The target is a bacterial DUF1415 domain-containing protein.

Target sequence: MSNYTVPEIIQQTKNWVERIVVGFNFCPFAKREVLRNSIRYLVSTSSSMEFVMLEFVEELKRMDADETIETTLIIYPKLFGDFEEYLDLVDMGQSFLQQLGYEGTYQLASFHPEYCFADVEQDDASNFTNRSPYPTLHLIREASIERALEHYDNPESIPDRNIAFAREKGKKVLQKILLDCYQL

Starting binder: MKYEDMTEEELEKRVEELKEKYEVYATDEQGEEIGKIIDIIYERGELELLMKALEVFFKYHKRKKEQQ

All structures and outcomes here were computed, not measured.

## Mutant 1: Y42K/L47I

Binder Y42, on helix 2, lay against target V57, E58 and K61, while L47, on helix 3, grazed target L54. Given Y42K/L47I, predicted binding dropped sharply, and no reliable complex emerged. Trading the ring for a positive charge beside K61 may have hurt, though neither mutation was tested alone.

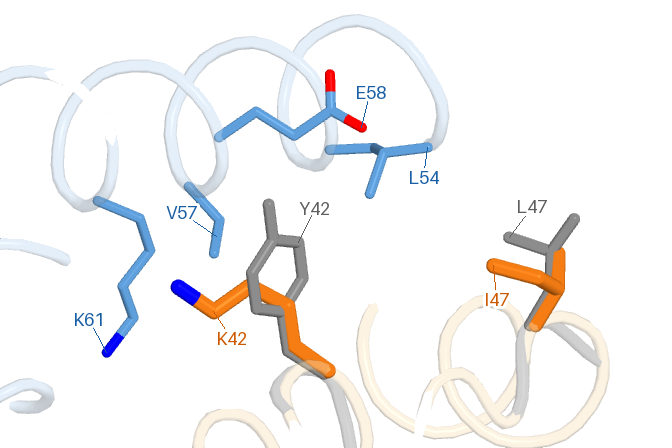
Y42K/L47I laid onto the earlier pose near target L54, V57, E58 and K61, with old side chains gray, new ones orange and target residues blue. The close-ups each come from a single predicted structure, whose polar contacts are dashed; some don't hold up in repeat predictions, and the text doesn't count them.

## Mutant 2: D39L

Binder D39, on helix 2, formed a salt bridge with target K61. In the model, D39L looked like a better binder than the start, and it became the working design. Leucine met target L100, suggesting that nonpolar contact was worth more here than the charge pair. Elsewhere, binder H61 gained hydrogen bonds to target D91 and S95, and binder Y60 lost its hold on target Q99.

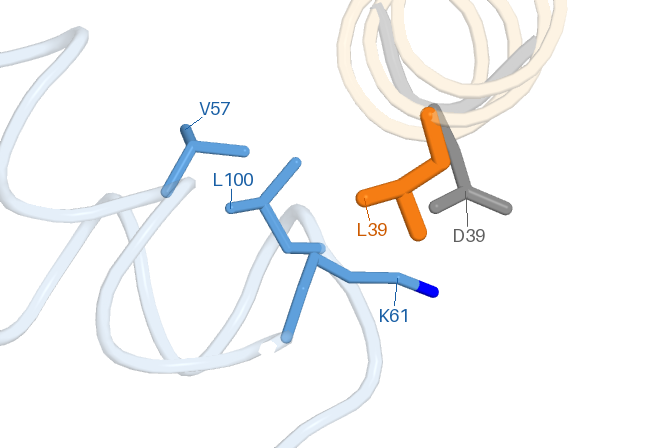
D39L with target V57, K61 and L100.

## Mutant 3: L54M/F57L/K65R

On helix 3, binder L54 touched target M53, L54 and F96; F57 touched M53, M92, F96 and Q99; and K65 paired with D88 and D91. Following L54M/F57L/K65R, the binder was predicted to bind far more weakly. It had no dependable pose, perhaps because its central hydrophobic surface had been reshaped.

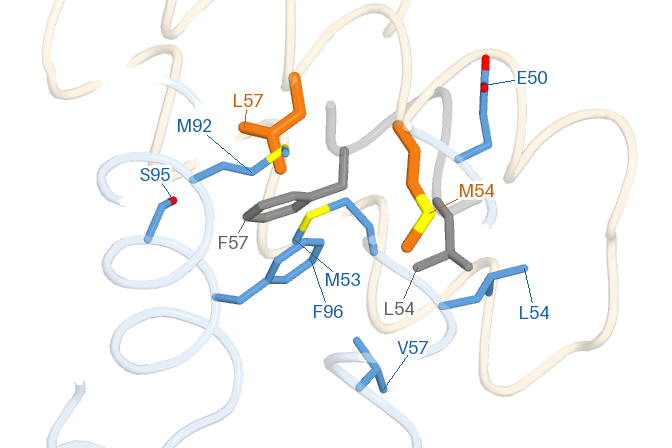
L54M and F57L among target M53, L54, M92 and F96.

## Mutant 4: F58W

Binder F58, on helix 3, rested on target M49, M53 and M92. For F58W, we expected binding on par with the working design's, so it was not kept. Tryptophan reached the same methionines, while binder H61 lost its hydrogen bonds. The larger ring apparently added nothing useful.

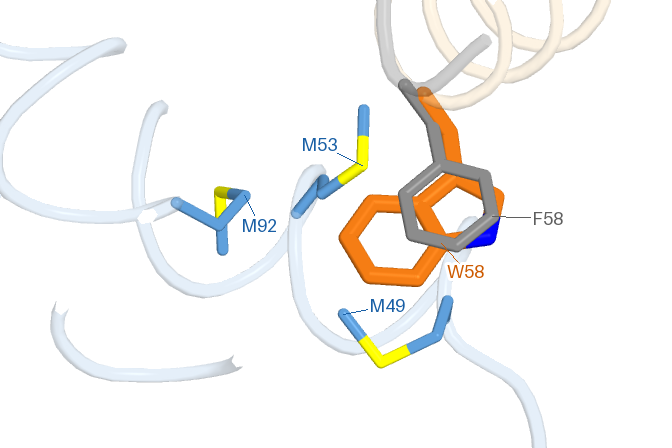
F58W with target M49, M53 and M92.

## Mutant 5: D28N/F57L/K65R

Binder D28, on helix 2, skimmed target Q99, F57 sat among M53, M92, F96 and Q99, and K65 bridged to D88 and D91. Owing to D28N/F57L/K65R, the modelled complex weakened. N28 still only skimmed Q99, L57 lost both methionines, and R65 kept only D88. Either loss could have contributed. The milder drop than in mutant 3 hinted that L54M had done harm there.

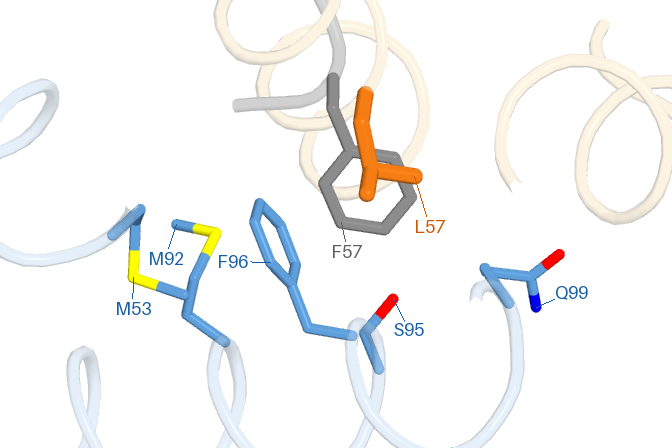
F57L with target M53, M92, F96 and Q99.

## Mutant 6: E55D

Binder E55, on helix 3, sat near the like-charged target E50. Given E55D, predicted binding stayed level, and the mutation was not kept. Aspartate touched E50 but retained the negative charge, so any repulsion presumably remained.

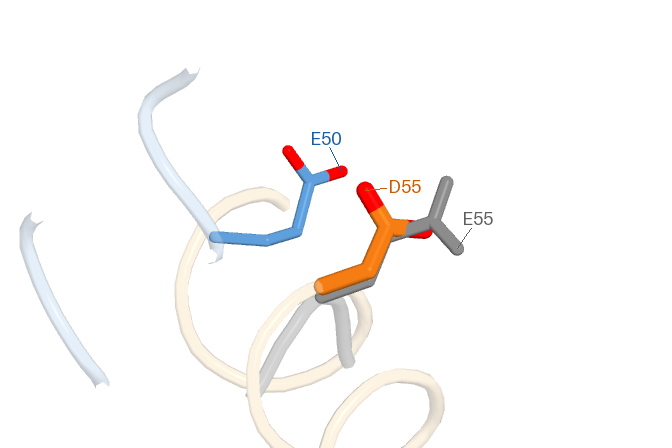
E55D beside target E50.

## Mutant 7: L39Y

Binder L39 leaned on target L100. L39Y looked like a much worse binder than the working design in the prediction. Tyrosine reached K61 as well as L100, but binder I38 lost L100 and binder F57 lost target M53. The bulky ring may have pushed neighbouring residues out of place.

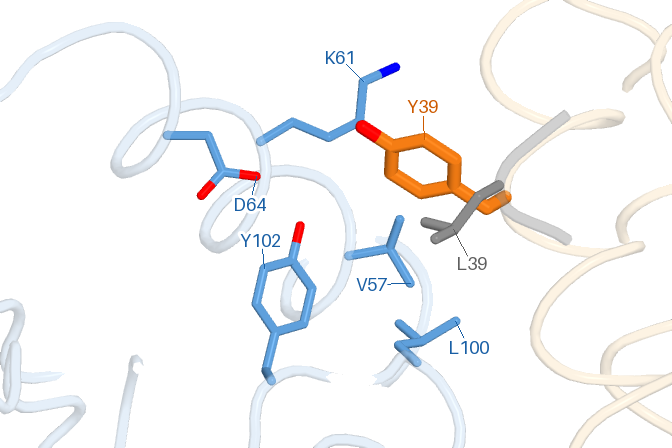
L39Y with target V57, K61, L100 and Y102.

## Mutant 8: F58I

Binder F58 covered target M49, M53 and M92. Following F58I, the binder was predicted to bind more strongly, and this became the working design. Isoleucine kept those methionines and added target E50, while binder F57 exchanged target M53 for S95. A compact, branched hydrophobe seemed to fit better than either ring.

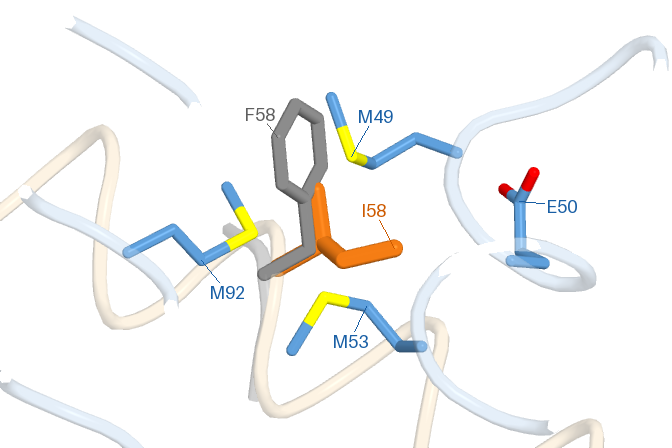
F58I with target M49, E50, M53 and M92.

## Mutant 9: M51K/L54A

On helix 3, binder M51 contacted target E50, F51 and L54, and binder L54 contacted target M53, L54 and F96. For M51K/L54A, we expected binding far weaker than the working design's. K51 kept only F51, with no salt bridge to E50, and A54 touched only E50. Together they probably stripped too much nonpolar contact.

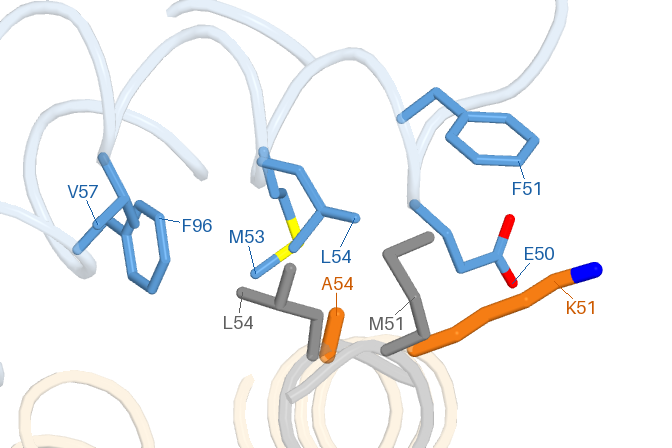
M51K/L54A with target E50, F51, M53, L54 and F96.

## Mutant 10: I38R/L39F/F57M

Binder I38, on helix 2, touched target F96 and L100; L39 touched L100; and F57 touched S95, F96 and Q99. Owing to I38R/L39F/F57M, the modelled complex weakened greatly and could not be placed reliably. A charge in a hydrophobic patch, another ring at 39 and the missing ring at 57 were all plausible causes.

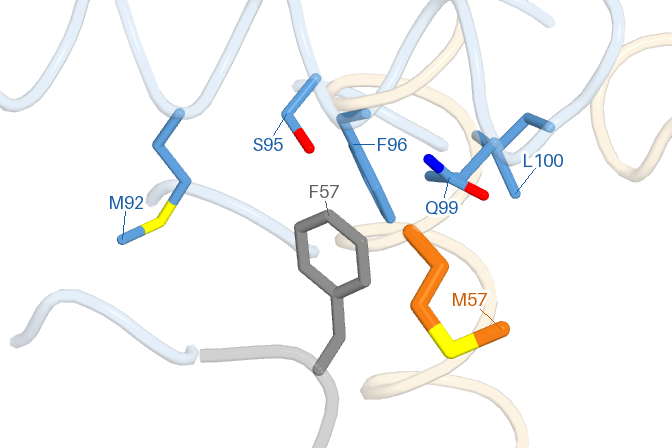
F57M laid onto the earlier pose near target M92, S95, F96 and Q99.

## Mutant 11: Y60W/H61F

On helix 3, binder Y60 brushed target S95 and Q99, and H61 lay against D91 and M92. Given Y60W/H61F, predicted binding rose, and both mutations entered the working design. W60 settled against Q99, and F61 spanned D91, M92 and S95. Broader, less polar rings may have covered this helical surface better, though this mutant could not apportion the gain.

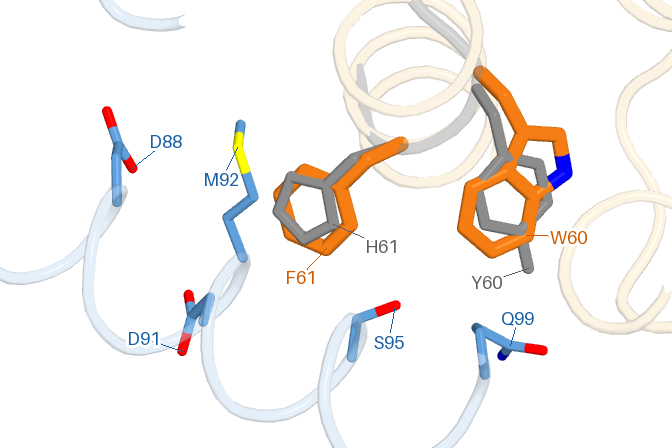
Y60W/H61F with target D91, M92, S95 and Q99.

## Mutant 12: E32M/I38L/F57V

The backbone of binder E32, on helix 2, hydrogen-bonded to target Q99. I38 grazed V57 and F96, and F57 met S95, F96 and Q99. By prediction, E32M/I38L/F57V looked like a far worse binder than the working design. M32 touched Q98 and Q99 without the hydrogen bond, L38 touched V57, and binder V57 kept only F96. Valine may have been too small, although its effect was not isolated.

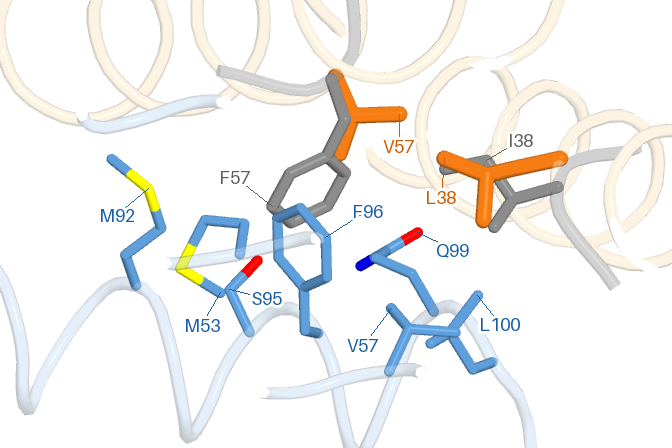
I38L and F57V with target V57, S95, F96 and Q99.

## Mutant 13: E43D

Binder E43, on helix 2, made a salt bridge with target K61. Following E43D, the binder was predicted to bind much more weakly, with no trustworthy pose. The charge was unchanged, so aspartate's shorter reach or lower helix propensity was a likely cause.

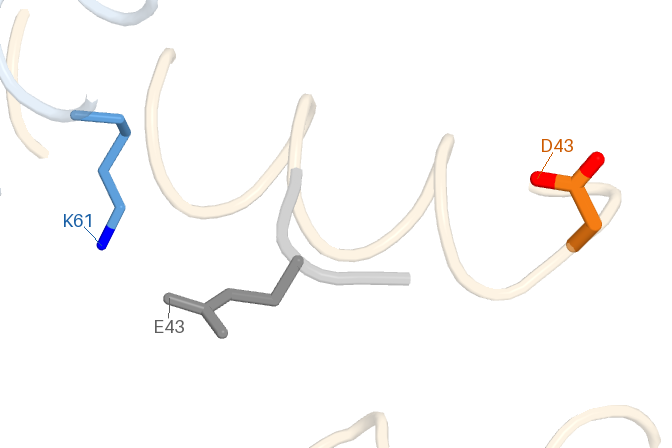
E43D laid onto the earlier pose beside target K61.

## Mutant 14: K2N/Y22A/E32K

Binder K2, in a loop, and Y22, on helix 1, had no steady target contact, while E32 bonded to target Q99 through its backbone. For K2N/Y22A/E32K, we expected stronger binding than the working design's, and all three were carried forward. K32 kept the backbone bond, and N2 and A22 stayed off the interface. Binder F57 regained target M92 and Y42 lost target V57, but the contacts did not clearly explain the gain.

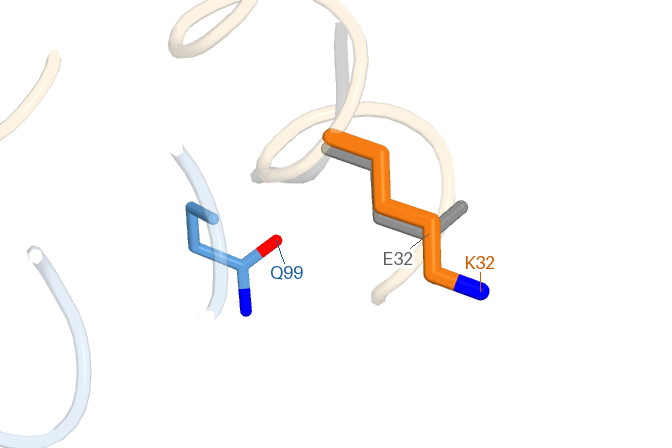
E32K beside target Q99.

## Mutant 15: G31Y/M51A/I58N

Binder G31, on helix 2, lightly touched target Q99; M51 met E50, F51 and L54; and I58 met M49, E50, M53 and M92. Owing to G31Y/M51A/I58N, the modelled complex weakened severely, leaving its geometry uncertain. Lost hydrophobic contact at 51 and 58, or crowding at 31, could have been responsible.

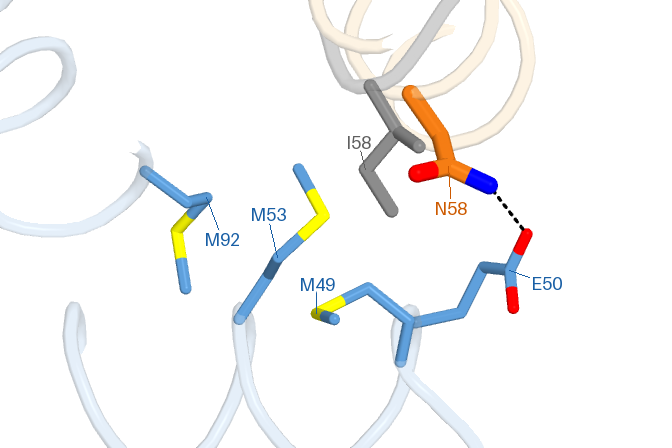
I58N with target M49, E50, M53 and M92.

## Mutant 16: I38Y

Binder I38 made only glancing contact with target V57 and F96. Given I38Y, predicted binding fell steeply, and no convincing pose remained. The site probably lacked room for a large ring with a polar tip.

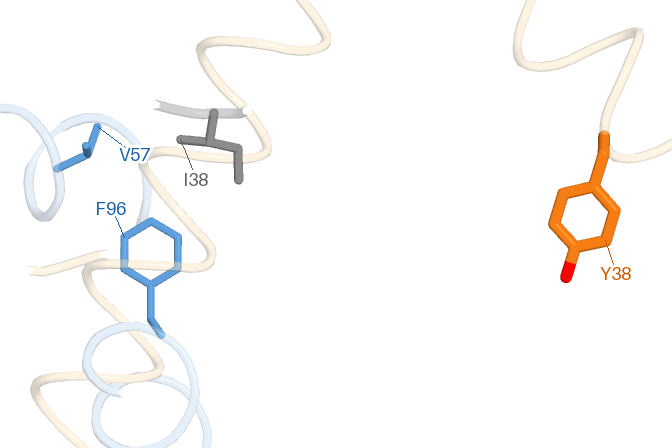
I38Y laid onto the earlier pose near target V57 and F96.

## Mutant 17: I58K

Binder I58 nestled among target M49, E50, M53 and M92. In the model, I58K looked like a worse binder than the working design. Lysine formed a salt bridge with E50 and kept M49 and M92, but lost M53. The charge pair apparently did not make up for a hydrophobe among the methionines.

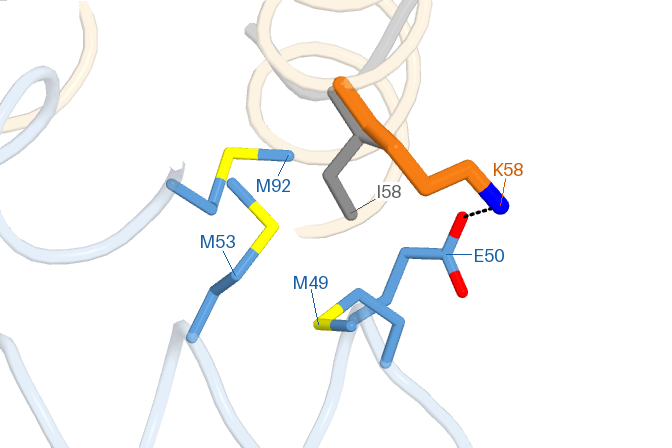
I58K with target M49, E50, M53 and M92.

## Mutant 18: F61H

Binder F61 lay across target D91, M92 and S95. Following F61H, the binder was predicted to bind far more weakly and had no reliable placement. Histidine had been tolerated in earlier designs, but in this background the nonpolar ring appeared important, suggesting that H61F had contributed to mutant 11's gain.

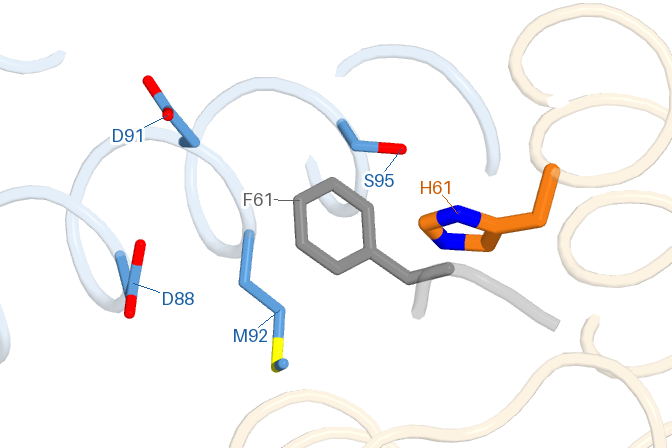
F61H laid onto the earlier pose near target D91, M92 and S95.

## What the predictions favor

The best design was mutant 14, carrying K2N/Y22A/E32K/D39L/F58I/Y60W/H61F. It had a confidently modelled interface and was predicted to bind far better than the start.

Final binder: MNYEDMTEEELEKRVEELKEKAEVYATDEQGKEIGKIILIIYERGELELLMKALEVFIKWFKRKKEQQ

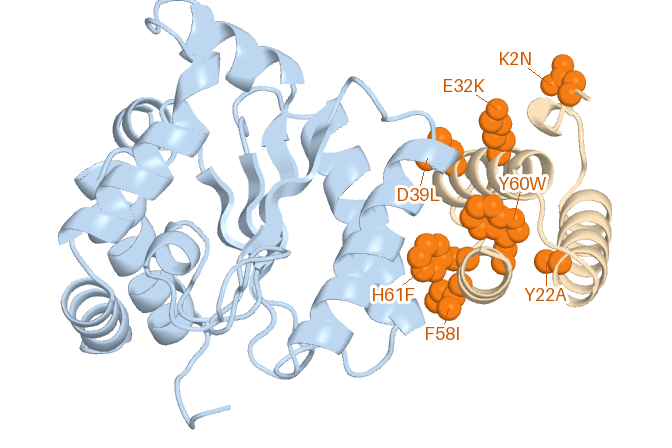
The final complex, with the target pale blue, the binder pale orange and side chains differing from the start as orange spheres.

The predictions favored a largely nonpolar face on binder helix 3. L50, M51 and L54 covered the patch around target F51, M53, L54 and F96, and a compact isoleucine at 58 suited target M49, M53 and M92. Aromatic F57, W60 and F61 lined the target helix from D91 to Q99. Every mutant replacing binder M51, L54 or F57 fared worse, though always alongside other mutations.

On helix 2, the models favored leucine at 39 against target L100 and a full-length glutamate at 43 for target K61. The best design also retained binder Y42 against target E58 and K61, the backbone bond from position 32 to target Q99, and K65 paired with target D88 and D91.

The predictions argued against tyrosine at 38 or 39, aspartate at 43, lysine at 58 and a return to histidine at 61. At 39 and 58, a well-fitted hydrophobe did better than a salt bridge.